The surface to be bound here is chemically mixed. One helix presents Lys8, Arg11 and Arg12, with Phe14 close by, and a second presents Glu79, Arg83 and Ala86. Between strands and loops lie greasy patches (Met34, Ala36, Phe154, Phe159), polar backbone around Thr35 and Asn37, the acid Asp56 and a bulky Trp89. A binder must answer positive charge in some places, bury hydrophobic side chains in others, and pair with backbone in between. The target is the flavin reductase RutF (NADH-FMN oxidoreductase, DIM6/NTAB family) from Actinomycetes, possibly a single domain of it. The binder is a nanobody, numbered sequentially along its chain. No binding has been measured for anything described here: structures and effects alike are computed.

Target sequence: MDEFEDPKTLRRVFGTFATGVTVVTVGGSAPHGMTANSFTSVSLDPPLVLVCVGRDASMHGHLTKTGAFGVSVLAADQEDVARHFASRWRPAGHAQFDAVDWVPGTRIDAPLIGGALARFECTLWRTYDGGDHTIFLGRLLATDGPAGRNALLFLNGTFHALEHSGLSA

Starting nanobody: QVQLVESGGGLVQPGGSLRLSCAASGFSINDYGMYWVRQAPGKGPEWLSHMSADGSTIKYTDSVKGRFTISRDNAKNTLYLQMNSLKPDDTAVYYCVALEFYHDGFAYWGQGTQVTVSS

Structure prediction before any mutation:
Amino acid sequence: MDEFEDPKTLRRVFGTFATGVTVVTVGGSAPHGMTANSFTSVSLDPPLVLVCVGRDASMHGHLTKTGAFGVSVLAADQEDVARHFASRWRPAGHAQFDAVDWVPGTRIDAPLIGGALARFECTLWRTYDGGDHTIFLGRLLATDGPAGRNALLFLNGTFHALEHSGLSA
Amino acid sequence: QVQLVESGGGLVQPGGSLRLSCAASGFSINDYGMYWVRQAPGKGPEWLSHMSADGSTIKYTDSVKGRFTISRDNAKNTLYLQMNSLKPDDTAVYYCVALEFYHDGFAYWGQGTQVTVSS
Repeated sequence: MDEFEDPKTLRRVFGTFATGVTVVTVGGSAPHGMTANSFTSVSLDPPLVLVCVGRDASMHGHLTKTGAFGVSVLAADQEDVARHFASRWRPAGHAQFDAVDWVPGTRIDAPLIGGALARFECTLWRTYDGGDHTIFLGRLLATDGPAGRNALLFLNGTFHALEHSGLSA
Repeated sequence: QVQLVESGGGLVQPGGSLRLSCAASGFSINDYGMYWVRQAPGKGPEWLSHMSADGSTIKYTDSVKGRFTISRDNAKNTLYLQMNSLKPDDTAVYYCVALEFYHDGFAYWGQGTQVTVSS
């Protein structure tokens, strides 16, 4: 039997790779946010980042339609924000952001999460086939940060707060 | 096929206790972070308690800390929520959630069990 026939086993193994946590946002008449841990930096010149978004996720259609998006890197005390934008029950449109601290983008029409470690404003650069996901590359238009705050982490299916390094000068 | 089935809800007087169960099938509960979430009428979901996949981390929101206890029985593949000192404000539908957080947040949710606290 193919060792990759059980997606749950593969996802568990993937989850051993610790990541930060982000909220990907789009603006417009029906803004939308989605928690994601697939964010990575790609290039300094041009300045590129990527996120991987499932083809069945509501965000997939939003990204394709708007061609612009925000990314907010969550701080350790923002686990509640991460859970909100991962919830199947989050309201549609502007109401999705009513209970969240956010600021409008300076270059794009997208809400950015208040209190984040860093925020990125992107135009869609290119997309690539990622199987059951699409890889969305964004070209950076603006960035805000870094803030001097500890990161929210995701590891082994669980959110963690980054503790101090344990080293002193 | 993944399934989460909550049970143990019902009507209870203030100060009373209930124990909720969440039986999982189609996956092992010790492979995921497991949560209890409640939703009161007209309110958004409130994430109450969390147990990490290896069971080493347990967290509670302040409104239930000291009153509710999350636990599991790996042999029965079942998660529990012991609820003590219940208050009318605890009235809600209670859900068991297994968080699948690969790339874009996705969670398996149970059907919910109703808890009503009133005299």

The starting design, which is the first current lead, reaches the site mainly through its third loop (CDR3), with help from CDR1, CDR2 and a few framework residues.

The first variant carries F27D + H103Q + G105R, and it ranks lower than the current lead. In the lead, the binder's Phe27 (CDR1) lies against target Lys8. In CDR3, His103 pairs with the backbone of Asn37 and sits against Ser38, Cys52 and His133, while Gly105 makes a backbone hydrogen bond with Thr35. The model finds no trustworthy placement for the variant, so its new contacts cannot be read. Bringing a long, charged arginine to the tight spot held by glycine may contribute, but the three mutations are not separated. The lead stays.

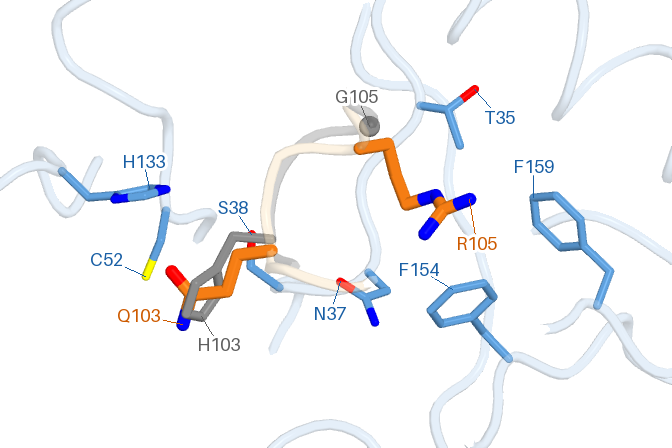
Close-up of H103Q and G105R, with the old side chains in gray, the new ones in orange and target residues, including Thr35, Asn37 and His133, in blue. Here and below, any dashes link polar atoms that lie close in one sampled model; the description keeps to bonds found in a majority of the models.

Next comes S52F + Y102S, and the predicted effect is negative. Ser52 (CDR2) touches Thr158 in the lead, and Tyr102 (CDR3) covers Arg11, Phe14 and His133. Again the variant has no reliable pose to inspect. A plausible reason is that serine is too small to replace the aromatic surface of Tyr102, though S52F could share the blame. Neither mutation is kept.

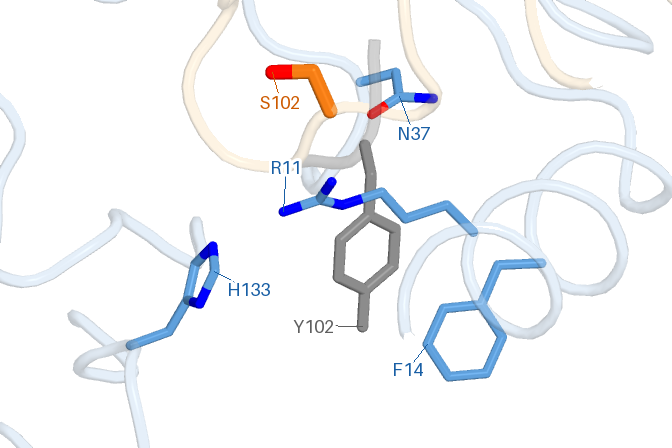
Close-up of Y102S, near target residues Arg11, Phe14, Asn37 and His133.

The variant D104E + A107L ranks higher and becomes the current lead. Both positions are in CDR3. Glu104 keeps everything Asp104 had: contact with Met34, a hydrogen bond to the backbone of Gly54 and another to His133. At 107, alanine makes no lasting contact, whereas leucine covers Arg83, Ala86 and Ser87 and gains a backbone hydrogen bond with Ala86. Binder residues Pro45 and Trp109 lose contacts with Trp89 and Arg88 respectively. The added hydrophobic surface of Leu107 is the likelier source of the gain, but the pair was tested together.

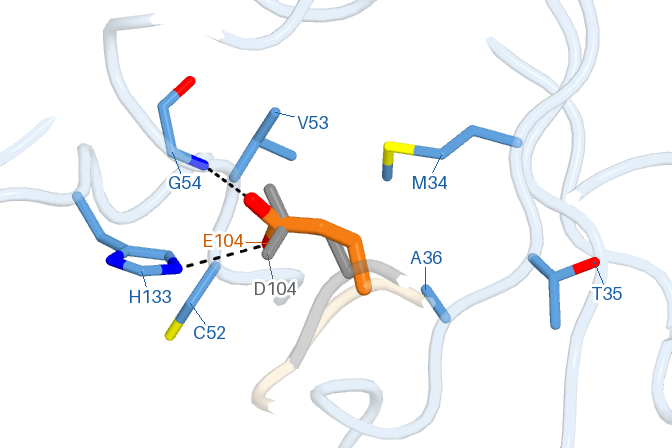
Close-up of D104E, with target residues Met34, Gly54 and His133 among those drawn.

With D31L + H103L + G105S, the modelled interface deteriorates. Yet the contacts look healthy: Leu31 (CDR1) now rests on Lys8, Leu103 keeps the backbone pairing at Asn37 and its neighbors, and Ser105 adds a side-chain hydrogen bond to the backbone of Thr35. The contacts do not explain the result. One possibility is the loss of Asp31's negative charge beside a basic helix. The lead is unchanged.

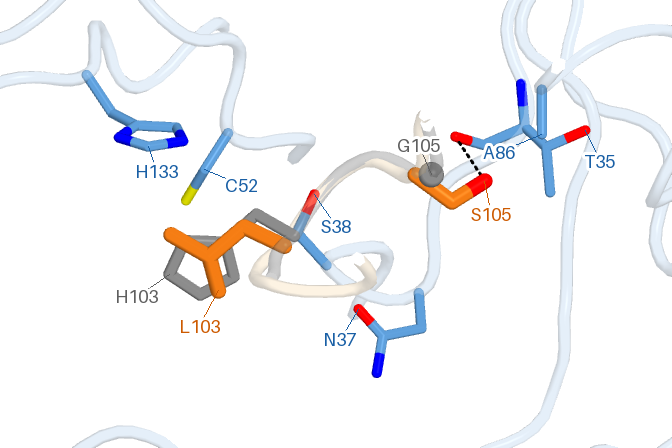
Close-up of H103L and G105S, near target residues Thr35, Asn37, Ser38, Cys52 and His133.

A single mutation follows, G105A, and it is predicted to be helpful; it joins the lead. Ala105 preserves the backbone hydrogen bond with Thr35 and adds side-chain contact with the same residue. Since nothing else changes, the gain belongs to this mutation, probably because a methyl group adds a little buried surface without demanding much room.

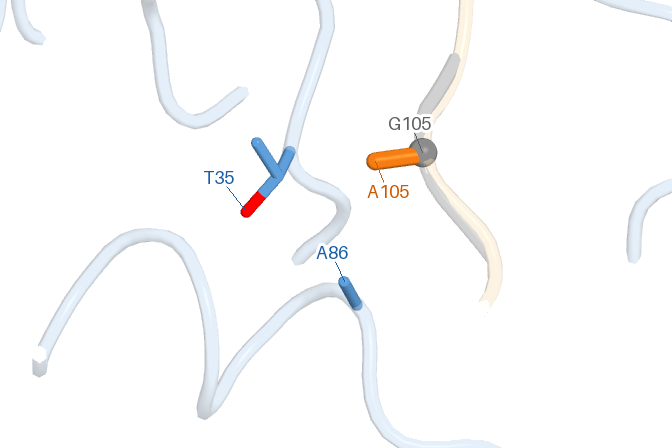
Close-up of G105A, with target residues Thr35 and Ala86.

The variant H50Y + F106R pairs a CDR2 change with a CDR3 one, and it ranks higher, so both mutations are carried forward. His50 merely touches Thr158; Tyr50 keeps that contact and adds hydrogen bonds to Thr158 and to the backbone of Gly157. Phe106 has little to do at the interface, while Arg106 forms a salt bridge with Asp56. That positive charge may also ease the proximity of Glu104 to Asp56, two acids now close together. How the benefit divides between the two mutations is unknown.

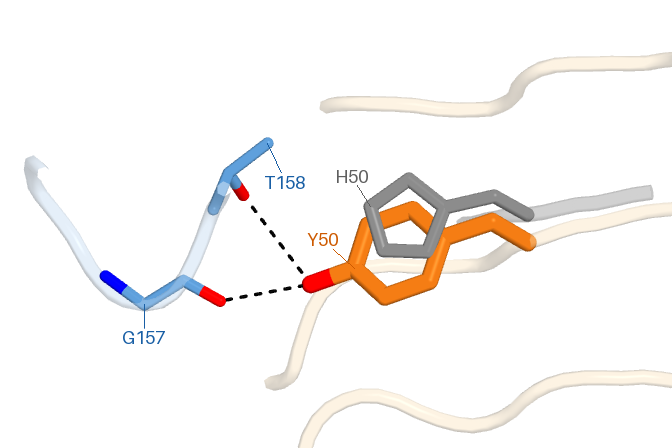
Close-up of H50Y, near target residues Gly157 and Thr158.

In F101H + R106K + L107F, three neighboring CDR3 positions change at once, and the variant ranks far lower. Phe101 of the lead is buried among Val21, Thr35, Ala36, Asn37, Phe154 and Phe159; Arg106 holds Asp56; Leu107 covers Arg83, Ala86 and Ser87. No dependable pose emerges to show what replaces these contacts. Putting a more polar histidine into the greasy pocket of Phe101 is one likely cost, but the other two changes cannot be cleared. The lead stands.

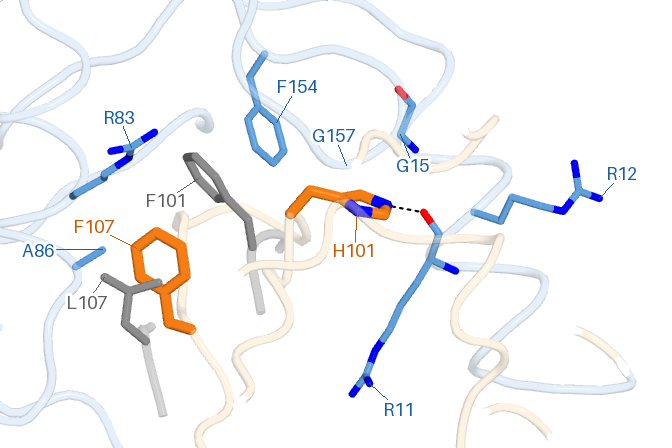
Close-up of F101H and L107F, with target residues Arg83, Ala86 and Phe154 among those drawn.

Y102L, tested alone, is predicted to be harmful. Leu102 still touches Arg11 and Phe14 but no longer reaches His133. Nearby, binder His103 gains a hydrogen bond to His133 and gives up Cys52, and Thr57 picks up Thr158. Those gains do not compensate, which suggests that the flat aromatic ring matters here beyond mere greasiness. Tyr102 remains.

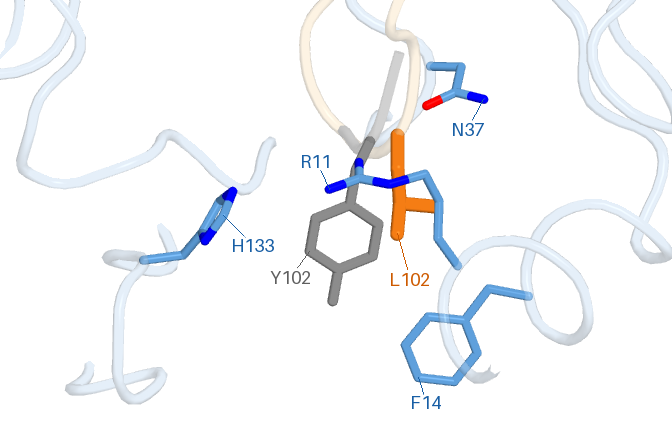
Close-up of Y102L, near target residues Arg11, Phe14 and His133.

Another lone CDR3 mutation, F101S, makes the modelled interface much worse. Of the six target residues that Phe101 touches, Ser101 keeps only Phe154, and binder Leu99 lets go of Phe159 as well. Two new hydrogen bonds, from the backbone of Tyr102 to His133 and between the backbones of His103 and Ser38, do not rescue it. A small polar side chain most likely leaves this hydrophobic pocket unfilled. Phe101 is retained.

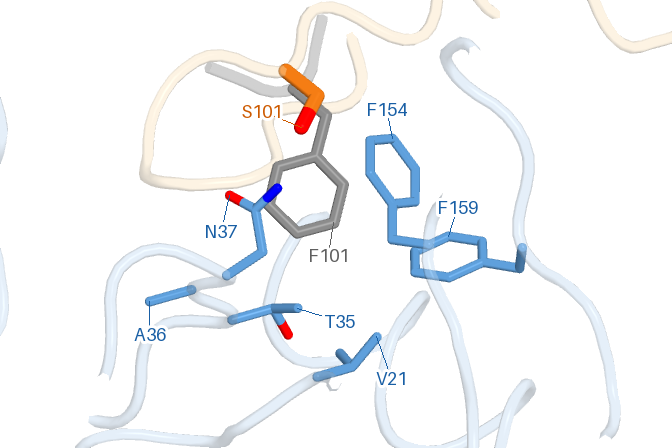
Close-up of F101S, with target residues Val21, Thr35, Phe154 and Phe159 among those drawn.

Y35W + A53R + Y102F draws on all three loops. The variant ranks higher and replaces the lead. Trp35 (CDR1) keeps Arg83 and extends to Phe159. Arg53 (CDR2), where alanine had no lasting contact, reaches Asn156 and hydrogen-bonds to its backbone, despite sitting near the like-charged Arg12. Phe102 touches the same Arg11, Phe14 and His133 as tyrosine did, so the hydroxyl appears dispensable. Lys59 loses a hydrogen bond to the backbone of Phe159. The larger contact area of Trp35 and Arg53 may drive the gain, but the three are not tested apart.

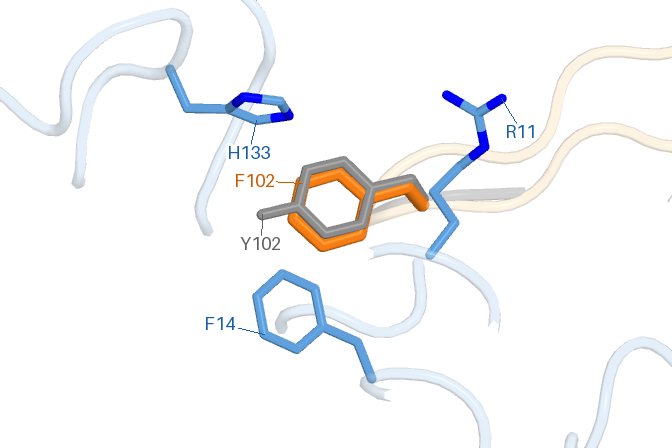
Close-up of Y102F, near target residues Arg11, Phe14 and His133.

For D31S + L107H, the predicted effect is strongly negative. Asp31 in the lead forms salt bridges with Lys8 and Arg12; Ser31 has no lasting contact. His107 leaves Arg83, Ala86 and Ser87 for Arg88 and Trp89, and the whole binder shifts on the target, with Trp35 and Trp47 both leaving Arg83. Losing a charge pair and a hydrophobic anchor together could account for this, though not in known proportions. The lead is kept.

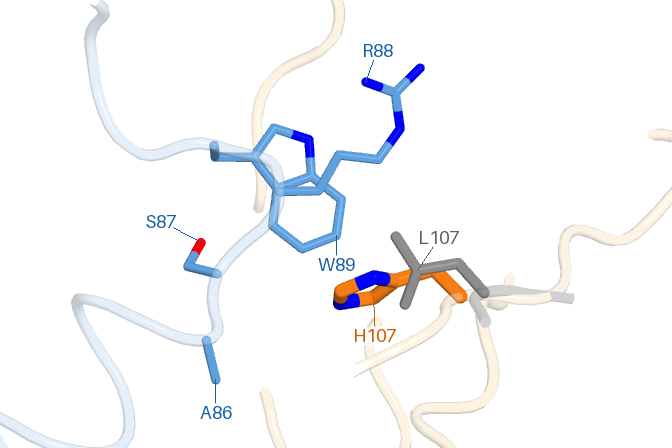
Close-up of L107H, with the old binder laid onto the new pose and target residues Ala86, Ser87, Arg88 and Trp89.

Y32H, a single CDR1 mutation, is predicted to be harmless but no improvement: it ranks about level with the lead, which keeps its tyrosine. That is surprising on contacts alone, because Tyr32's hydrogen bond to Arg11 disappears and so does the salt bridge between binder Glu100 and Arg11. Perhaps these polar links add little; the contacts do not settle it.

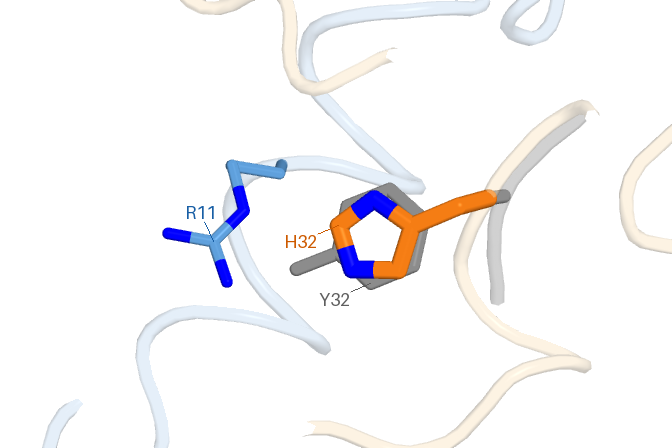
Close-up of Y32H, near target residue Arg11.

The variant F102Y + L107E ranks far lower. Tyr102 reproduces every contact of Phe102, so attention turns to 107. There Glu107 keeps the backbone hydrogen bond with Ala86 and touches Ala86 and Ser87, but abandons Arg83. A charged side chain is probably a poor substitute for leucine's hydrophobic cover, although the pairing leaves some doubt. Both changes are dropped.

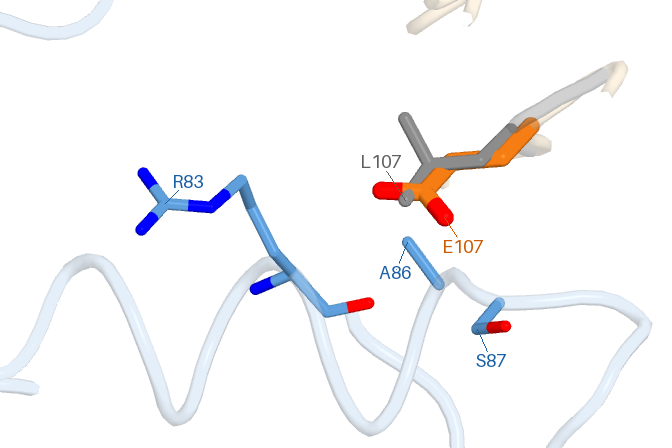
Close-up of L107E, near target residues Arg83, Ala86 and Ser87.

D31K + Y50V + L107I also causes a large predicted loss. Lys31 still lies against Lys8, but without the salt bridges to Lys8 and Arg12. Val50 loses the hydrogen bond to Thr158 and nearly all contact with it. Ile107 holds only Ala86, without the backbone hydrogen bond. Setting lysine against a basic helix invites repulsion, a reasonable partial cause among three. The lead does not change.

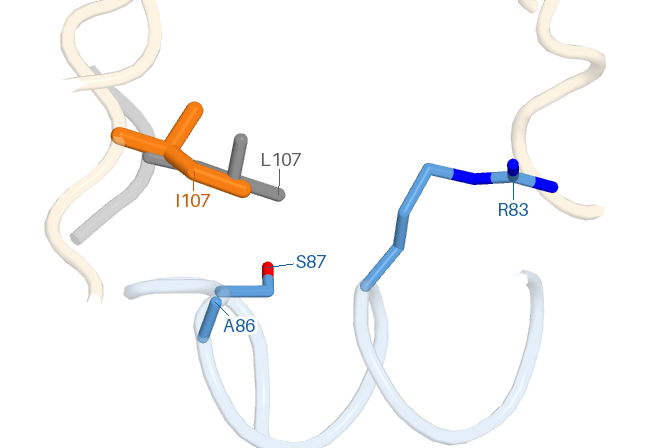
Close-up of L107I, near target residues Arg83, Ala86 and Ser87.

With H103F + R106E, the modelled interface deteriorates. Phe103 keeps the backbone pairing at Asn37 and the contacts with Ser38, Cys52 and His133. Glu106 gives up the salt bridge with Asp56 and forms one with Arg88 instead. One salt bridge thus replaces another, so the contacts alone do not explain the drop; leaving Asp56 without its positive partner may matter. His103 and Arg106 stay.

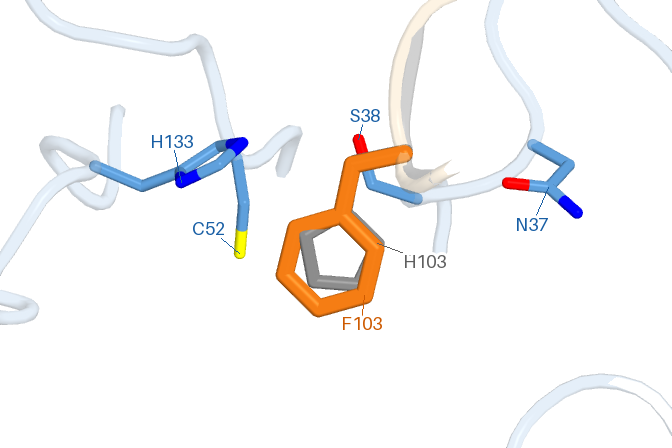
Close-up of H103F, near target residues Asn37, Ser38, Cys52 and His133.

Finally, S28N + N30D + S56G touches the edges of CDR1 and CDR2 and ranks about the same as the lead, which is therefore kept. Positions 28 and 56 have no lasting target contact before or after. At 30, the backbone of Asp30 gains a hydrogen bond to Arg12. Changes this peripheral would be expected to matter little.

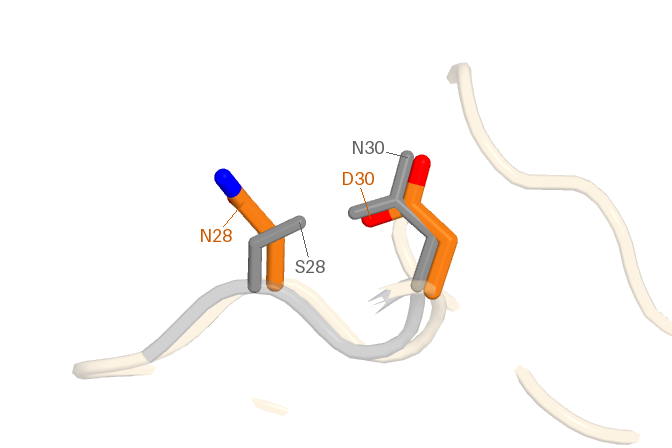
Close-up of S28N and N30D, where no target residue is close enough to be drawn.

The best design overall is thus the lead formed by Y35W + A53R + Y102F on top of D104E, A107L, G105A, H50Y and F106R. It ranks far higher than the starting nanobody, with a confidently modelled interface.

Final nanobody: QVQLVESGGGLVQPGGSLRLSCAASGFSINDYGMWWVRQAPGKGPEWLSYMSRDGSTIKYTDSVKGRFTISRDNAKNTLYLQMNSLKPDDTAVYYCVALEFFHEARLYWGQGTQVTVSS

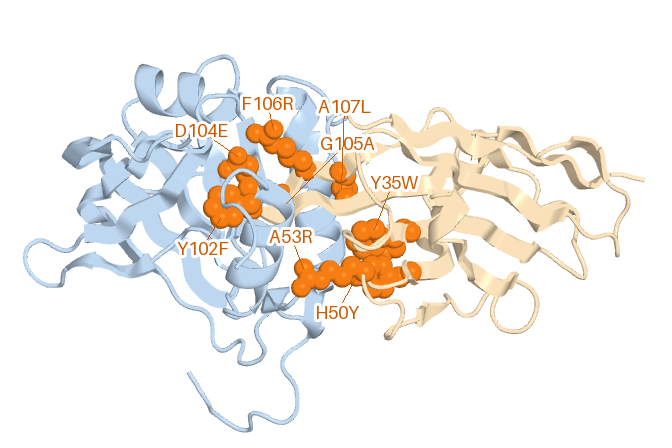
The whole final complex, with the target in pale blue, the binder in pale orange and the side chains that differ from the start as orange spheres.

What the predictions favor at this site is a CDR3 that mixes hydrophobic anchors with well-placed charge. Position 101 needs a large aromatic side chain for the pocket around Thr35, Phe154 and Phe159; serine alone is very costly. Position 102 also needs an aromatic, phenylalanine or tyrosine, against Arg11, Phe14 and His133; leucine alone is worse. Leucine suits 107, over Arg83, Ala86 and Ser87: phenylalanine, histidine, glutamate and isoleucine all appear in much weaker variants, though always alongside other changes.

Position 105 favors a small side chain, with alanine better than glycine beside Thr35. Glutamate at 104 and arginine at 106 belong to successful combinations, the latter pairing with Asp56. His103 is best left alone, since every variant that replaces it ranks lower, always in company. In CDR1, Asp31 answers Lys8 and Arg12, and losing its negative charge coincides with a loss each time, again never in isolation. Trp35, Tyr50 and Arg53 add reach toward Phe159, Thr158 and Asn156, with their separate shares unknown. Position 32 tolerates histidine, and 28, 30 and 56 tolerate the set of changes tried.

The things to avoid, on these predictions, are small or polar replacements in the pocket of Phe101, non-aromatic side chains at 102, and positive charge at 31 facing the basic helix. Intact contacts are no guarantee either: some variants keep nearly all of theirs and still rank lower.